Side-chain requirements of a minibinder against a bacterial DUF3048 domain-containing protein

The site considered here, on a bacterial DUF3048 domain-containing protein, posed a problem of mixed chemistry. It consisted largely of loops, in which exposed backbone groups and charged side chains lay beside small nonpolar patches of alanine and proline. A binder had to cover those patches while compensating the polar groups for the water it displaced.

Target sequence: MRASKVSISFLILLLTACGSASDTVSSKASESPAPPKPLVHPLSGRDASASAVLAVKIDDTKQAHPQIGLASADVVYVEQVEGGLTRLAAIFSSEIPTQIGPVRSARISDIDVLAPYGRVAFAYSGAQSKLLPVIAKANVVNLGAQRESPKIYYRDETRYAPTNLILDPIALLAKAEGVVIAKSVGWSFGSLPAGGETLTSVEMNWPASSYLATWSNTEKRWLLSHDGDVDVDSLGAQLGPSTLVVQMVRIHPSEYGDKFGGNTPMSETVGTGEAFVLRDGRVFKTIWSRPDLASGTTFTLSNGEEMLFAPGQVWIWLADRTKSPKILPDRTPVTLVATSTPKTAVPSASPSK

Starting minibinder, 88 residues: MELEDYKYFINDLFEFMWDDYGFRGGPALTKIYNEFKKRLKEEKPEKVALEAYEFAIDFMSKDEGGEYTLDIFKEIYPDVIEEVKENG

The two are predicted to dock like this:
Amino acid sequence: MRASKVSISFLILLLTACGSASDTVSSKASESPAPPKPLVHPLSGRDASASAVLAVKIDDTKQAHPQIGLASADVVYVEQVEGGLTRLAAIFSSEIPTQIGPVRSARISDIDVLAPYGRVAFAYSGAQSKLLPVIAKANVVNLGAQRESPKIYYRDETRYAPTNLILDPIALLAKAEGVVIAKSVGWSFGSLPAGGETLTSVEMNWPASSYLATWSNTEKRWLLSHDGDVDVDSLGAQLGPSTLVVQMVRIHPSEYGDKFGGNTPMSETVGTGEAFVLRDGRVFKTIWSRPDLASGTTFTLSNGEEMLFAPGQVWIWLADRTKSPKILPDRTPVTLVATSTPKTAVPSASPSK
Amino acid sequence: MELEDYKYFINDLFEFMWDDYGFRGGPALTKIYNEFKKRLKEEKPEKVALEAYEFAIDFMSKDEGGEYTLDIFKEIYPDVIEEVKENG
């Protein structure tokens, strides 16, 4: 399988390379070890090998906070659900934490979101009765809580039901068979492209939820606030990606919903549209493209070049294309509070509408 | 059959109901869930689990497709259903 014994091979090569003629004198010099080439995880650009992919549905309501294990995710999707609330689809591969949660139900948008990843281990609490057969036919390893051990999925009685389901992802993956190894899903990692505009923060609103992302130059990531609160995990660390994508998509009623009323919206992730990619304290206007269900999503700069992401966690906000993110311009401390010249007029002129 | 088996049974009954009815019915369902969970500590578990099962049948039969949901649940918990019907 994946033979991660590179360090052993490296040490052996070091020793054997030392053995040739005049070896000890020149071989000490010839043994200046080349630093190991950093691995580039295909989903997040982290220094990690590609490994099995676990997708987990995570509750994003106020009662679900603080969430558990999200910092270890490579990719996190923010998806609209019933009532204009949000729910997360979190993709884990480079690092599998010891607990993930609170786990929540799958929704119809997940089928399209997960398709480019391949046959992922799919962890969720349950689904609407009409959606369950669709999940059963999808190209996933179906690992929903209702058919799994209560030792793998357990309710934390110090939390409020139904937002108290916790997953042991290590135990879940140990029983999973045929799980895909991570591969690129359309974006690459690399150096900061030329251009982009500096900013302090971006805010995006869903009908009943909001996210604010604020650049931290110290931590080199976008620190999140959710519904006006600092968004901390169960360890007290503030959540925040290295690259944030505000992907503008069509969101429309689906054929699914609560049986007492309340439609489940569908976020359309196949097609094209505008996306704002945020990295290194800058925002870049791009065009996202995903030509079919099996394809990944590419992000292209206005000059036609690929938008490279910053190594580290990726968050993707699937946001209504009829709305605009609120972008607050970066202000130097000297001009920050004294100026009355707003910088926000440009992004609202979205060309796609 | 142990107390934990009846806890898991009741948990999953309510997960199915939360999944189909939880946007509008969630607060009421959660209140009822908490009452069953409390009763499970105080009363004969087989009886409490039977009453939770009967509530779920009655609750879900007020809506189209509830039989499909119940069929999935019966596939998962055939032994507990047999136990509570015999001894509840």

All structures and outcomes below were computed predictions, and binding was never measured. In each trial a script made one swap in the reference, meaning the best design up to that point, and the variant was compared with it.

(1) Introduced into the starting binder, p.Asp12Gln was predicted to be a major setback for binding. Asp12, in the binder's first helix, had only grazed target Gln146, yet with glutamine the binder could not be placed reliably on the target. The swap removed a charge and lengthened the side chain, but so slight a contact did not explain the loss. Asp12 was kept.

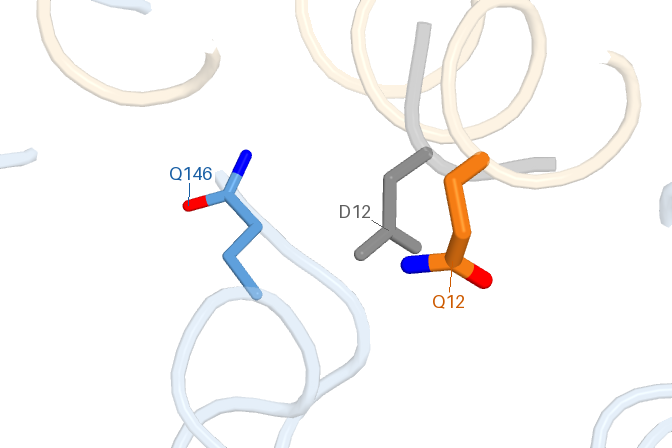
The p.Asp12Gln swap near target Gln146, with the old side chain in gray, the new one in orange and the target in blue. In every panel, a dashed line is a polar contact in that particular model; some don't hold up in repeat predictions, and the text doesn't count them.

(2) Carrying p.Asp20Arg, the design was predicted to be a far weaker binder than the reference. Asp20, in the first helix, had hydrogen-bonded to the side chain and backbone of target Ser129, rested against Gln128, and joined Lys259 through a salt bridge and a backbone hydrogen bond. Arginine gave no dependable model of the complex and was rejected. A short, negative hydrogen-bond acceptor probably suited these partners in a way that a long cation could not.

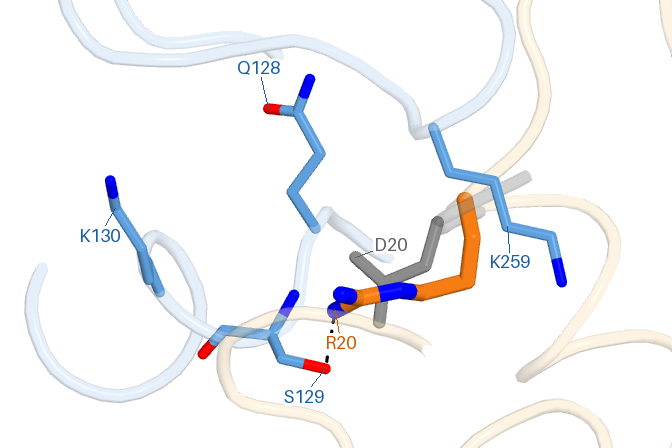
The p.Asp20Arg swap with target Gln128, Ser129, Lys130 and Lys259.

(3) All told, the p.Thr30Ala variant was expected to bind the target much more weakly. Thr30, in the second helix, had made only marginal contact with target Ala161 and Pro162, and with alanine the binding arrangement became uncertain. Threonine may have helped seat the helix beside that patch, although the contacts alone did not account for the effect. The reference was unchanged.

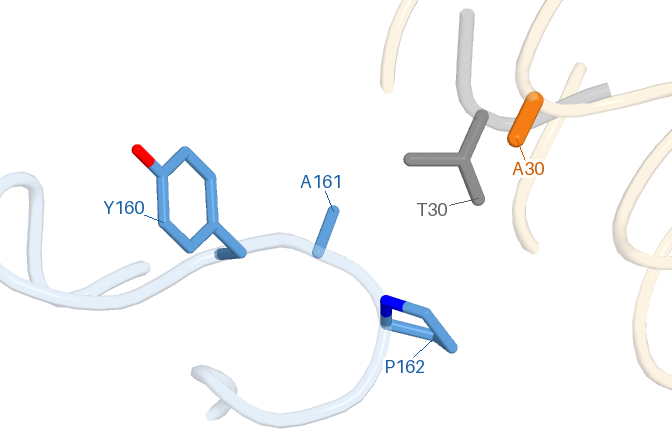
The p.Thr30Ala swap beside target Tyr160, Ala161 and Pro162.

(4) Placed in the reference, p.Asp20His was a severe setback for computed binding. No reliable complex emerged to replace the one in which the binder's aspartate had engaged target Ser129 and Lys259. Histidine is mostly neutral and can form hydrogen bonds, so its failure alongside arginine suggested a need for the carboxylate's charge, its compact shape, or both. Aspartate again remained.

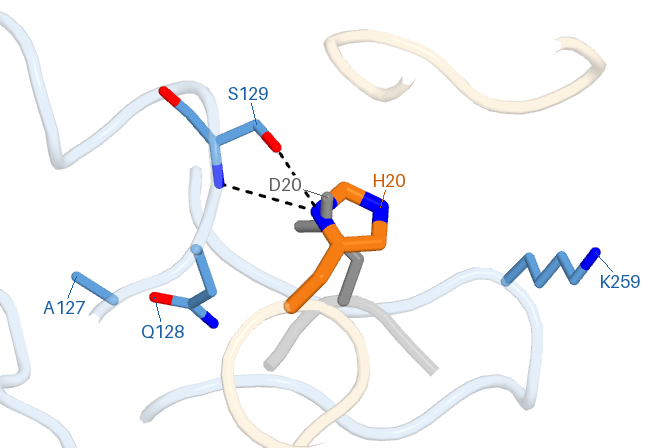
The p.Asp20His swap with target Ala127, Gln128, Ser129 and Lys259.

(5) With p.Ile72Arg, the design was modelled as a much weaker binder than the reference. Ile72, in the fourth helix, had lightly touched target Leu132 and Arg147, whereas the arginine variant had no well-defined position on the target and was dropped. A larger side chain may have fitted poorly there, and a positive charge beside Arg147 could have added repulsion.

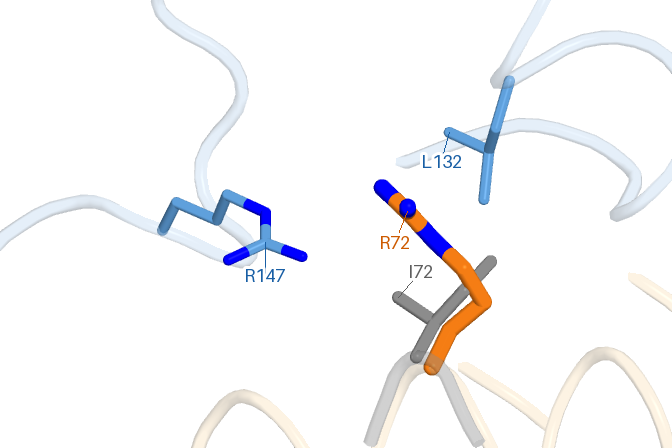
The p.Ile72Arg swap near target Leu132 and Arg147.

(6) Overall, the p.Tyr21Ala variant was predicted to bind the target more strongly. Tyr21, at the end of the first helix, had lain against target Lys259 and Phe260 and hydrogen-bonded through its backbone to Asp258; alanine merely brushed Asp258 and Phe260. Nearby, binder Gly22 lost its hydrogen bond to Asp258, binder Phe23 its packing on that residue, and binder Asp20 its packing on Lys259. In exchange, binder Phe16 met target Leu132, binder Lys37 formed a salt bridge with target Glu157, and the backbone of binder Phe59 hydrogen-bonded to Lys259. Removing the ring apparently let the wider interface settle more favorably. This variant became the reference.

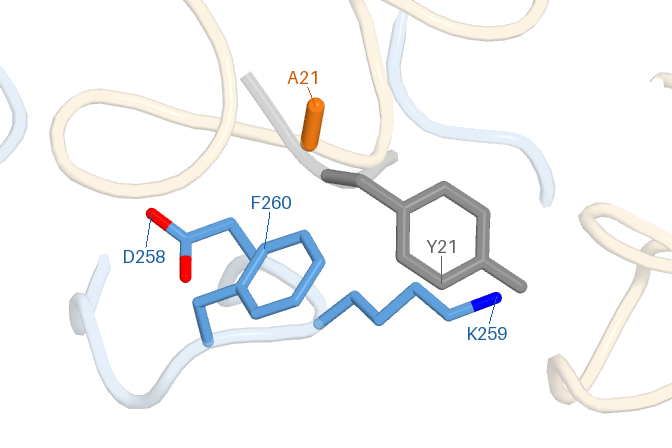
The p.Tyr21Ala swap with target Asp258, Lys259 and Phe260.

(7) Introduced into this new reference, p.Ile76Lys was a predicted improvement for binding. Ile76, in the fourth helix, had packed against target Gln146 and Arg147; lysine instead hydrogen-bonded to the backbone of target Ala145 and Glu148. Binder Asp19 gained a hydrogen bond to Gln146 and binder Ile72 packed against it, while binder Phe16 lost its packing on target Leu132. A flexible side chain ending in an ammonium group plausibly suited the loop's exposed carbonyl oxygens. The swap was carried forward.

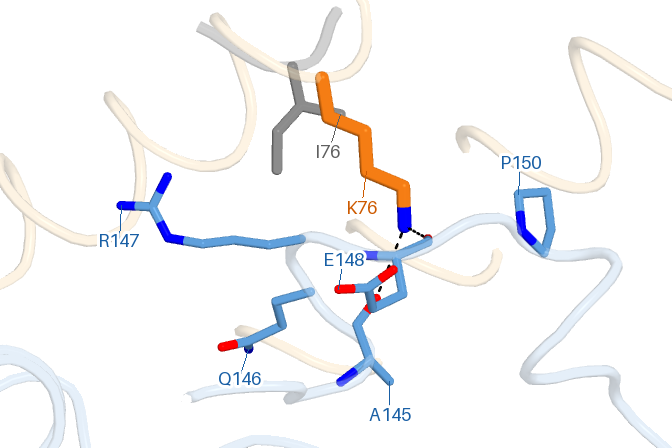
The p.Ile76Lys swap with target Ala145, Gln146, Arg147, Glu148 and Pro150.

(8) Carrying p.Asp63Asn, the design was expected to bind about as well as the reference. Asp63, in a binder loop, had formed a salt bridge with target Lys259. Asparagine stayed against that lysine and hydrogen-bonded to it, which suggested that a neutral polar partner sufficed. With no clear gain, the swap was not adopted.

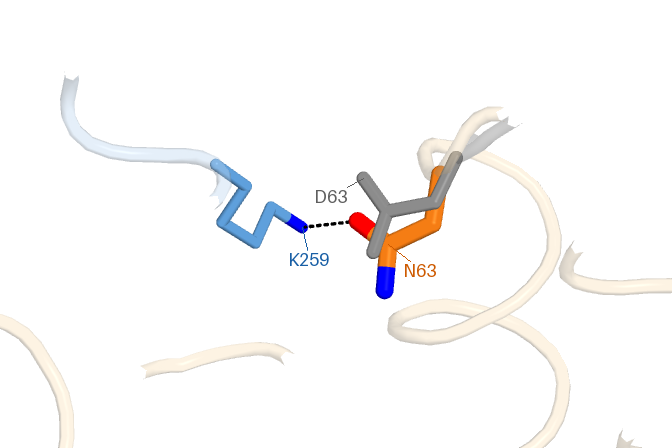
The p.Asp63Asn swap beside target Lys259.

(9) All told, the p.Trp18Gln variant bound far more weakly in the prediction. Trp18, in the first helix, had covered target Ala161 and Pro162, whereas glutamine reached only the proline. Binder Glu15 also lost its hold on target Ser125, and binder Asp19 traded its hydrogen bond with the backbone of target Ala127 for one with Ser125. The broad indole ring probably both shielded the nonpolar patch and kept the helix aligned with its polar partners. Tryptophan was retained.

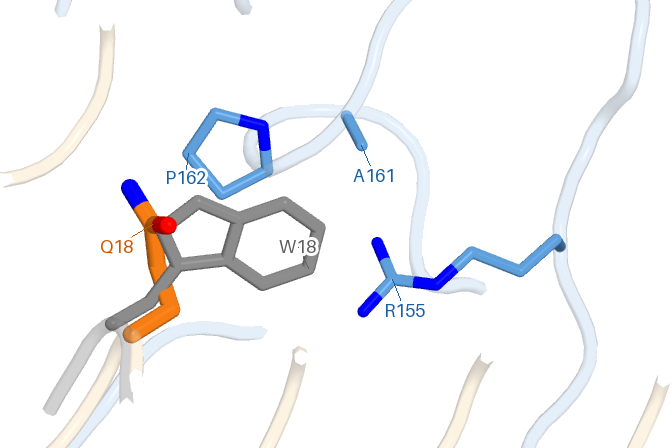
The p.Trp18Gln swap with target Arg155, Ala161 and Pro162.

(10) Added to the reference, p.Lys62Gln was an essentially neutral change for predicted binding. Lys62, in the third helix, had made no persistent contact with the target, while glutamine lay against target Lys259 and hydrogen-bonded to it. The new bond may have been worth little more than the bonds to water it replaced. The reference stood.

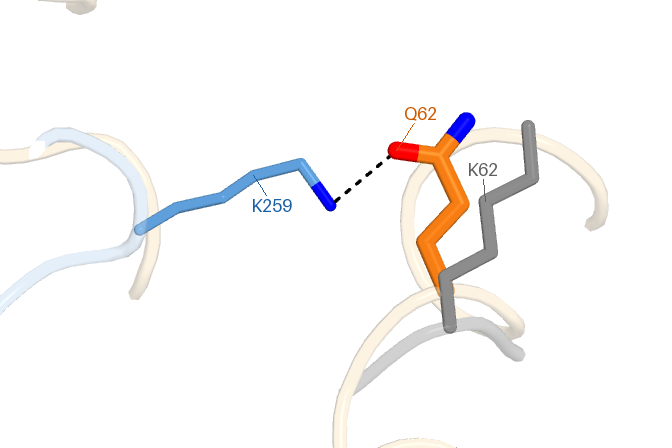
The p.Lys62Gln swap near target Lys259.

(11) Bearing p.Tyr8Arg, the design was computed to be a far weaker binder than the reference. Both side chains packed against target Pro150 from the first helix, so the visible differences lay further along. Binder Glu15 lost its packing on target Ser125, and binder Asp19 exchanged hydrogen bonds with target Ala127 and Gln146 for others with Ser125 and Gly126. An aromatic ring against proline may have positioned the helix better than a flexible arginine did. Tyr8 stayed.

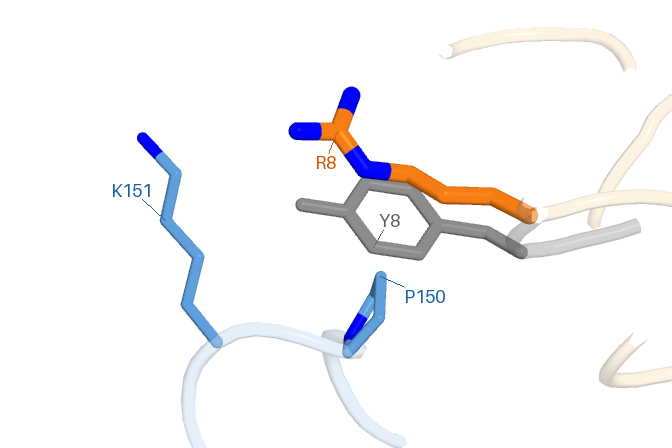
The p.Tyr8Arg swap with target Pro150 and Lys151.

(12) On balance, the p.Ile72Tyr variant was predicted to bind much more weakly. In the reference, binder Ile72 now packed against target Gln146 and Arg147, but tyrosine only skimmed Arg147. Binder Asp19 lost its hydrogen bond to Gln146, although binder Lys76 gained one to that residue's backbone. Together with the earlier arginine result, this pointed to a space suited to a compact aliphatic side chain, and isoleucine was kept.

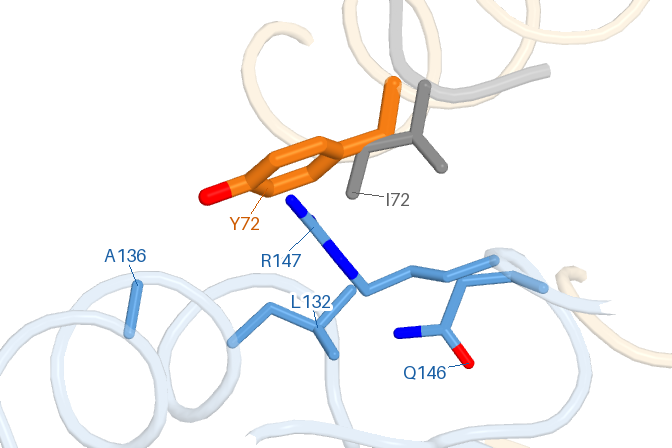
The p.Ile72Tyr swap with target Leu132, Ala136, Gln146 and Arg147.

(13) Introduced into the reference, p.Phe16Met was an improvement for modelled binding. Phe16, in the first helix, had rested against target Gln146; methionine made no lasting target contact, and binder Asp19 lost its hydrogen bond to Gln146. These losses did not explain the gain, though a more pliable side chain might have eased packing within the binder. The variant became the reference.

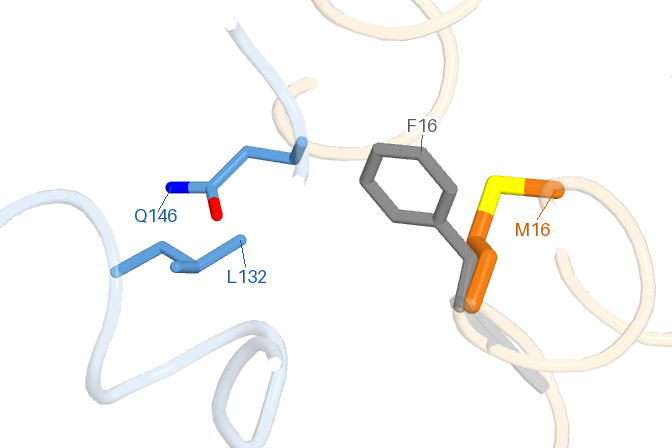
The p.Phe16Met swap near target Leu132 and Gln146.

(14) Carrying p.Lys76Arg, the design was expected to be a weaker binder than the reference. Arginine preserved the lysine's hydrogen bonds to the backbone of target Ala145 and Glu148, and also packed against Gln146 and bonded to its backbone. The extra contacts thus brought no net benefit, perhaps because the bulkier guanidinium group was harder to accommodate. Lysine was retained.

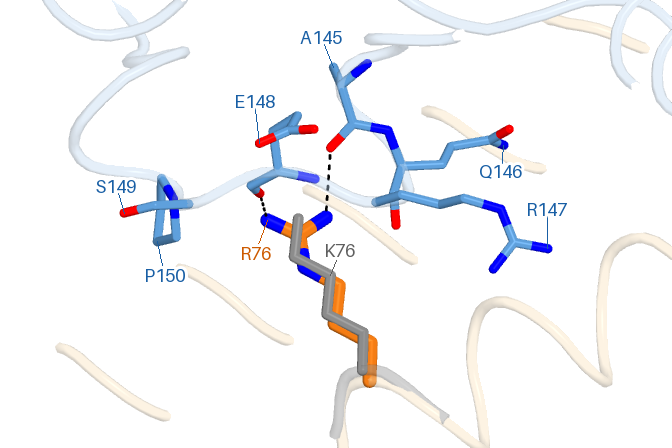
The p.Lys76Arg swap with the target segment from Ala145 to Pro150.

The best design overall was p.Tyr21Ala + p.Ile76Lys + p.Phe16Met. It was predicted to bind far better than the starting design, and its interface was modelled with confidence.

Final sequence: MELEDYKYFINDLFEMMWDDAGFRGGPALTKIYNEFKKRLKEEKPEKVALEAYEFAIDFMSKDEGGEYTLDIFKEKYPDVIEEVKENG

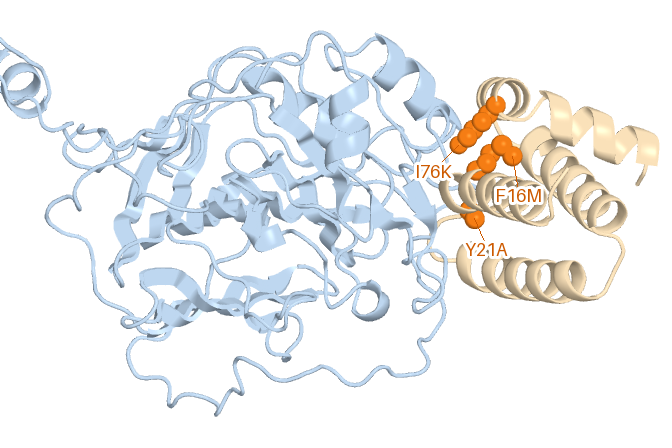
The final complex, with the target in pale blue, the binder in pale orange and the side chains that differ from the start as orange spheres.

Taken together, the predictions favored a first helix that combined aromatic packing with acidic hydrogen-bond acceptors. Binder Tyr8 lay on target Pro150, binder Trp18 covered target Ala161 and Pro162, and binder Asp20 engaged target Ser129. Binder Glu15 and Asp19 also bonded to the target, at Ser125, Ala127 and Arg155, but were never varied. On the fourth helix, the favored residues were a compact isoleucine at position 72, against target Gln146 and Arg147, and a lysine at 76, directed at the backbone of target Ala145 and Glu148.

Elsewhere in the binder, the predictions preferred alanine at 21 and methionine at 16 to the original aromatic rings, and tolerated neutral amides at 62 and 63. They argued against arginine at 8, glutamine at 18, and bulkier side chains at 20, 72 or 76. They also favored keeping Asp12 and Thr30, whose faint contacts were a poor guide to the cost of the swaps tried there.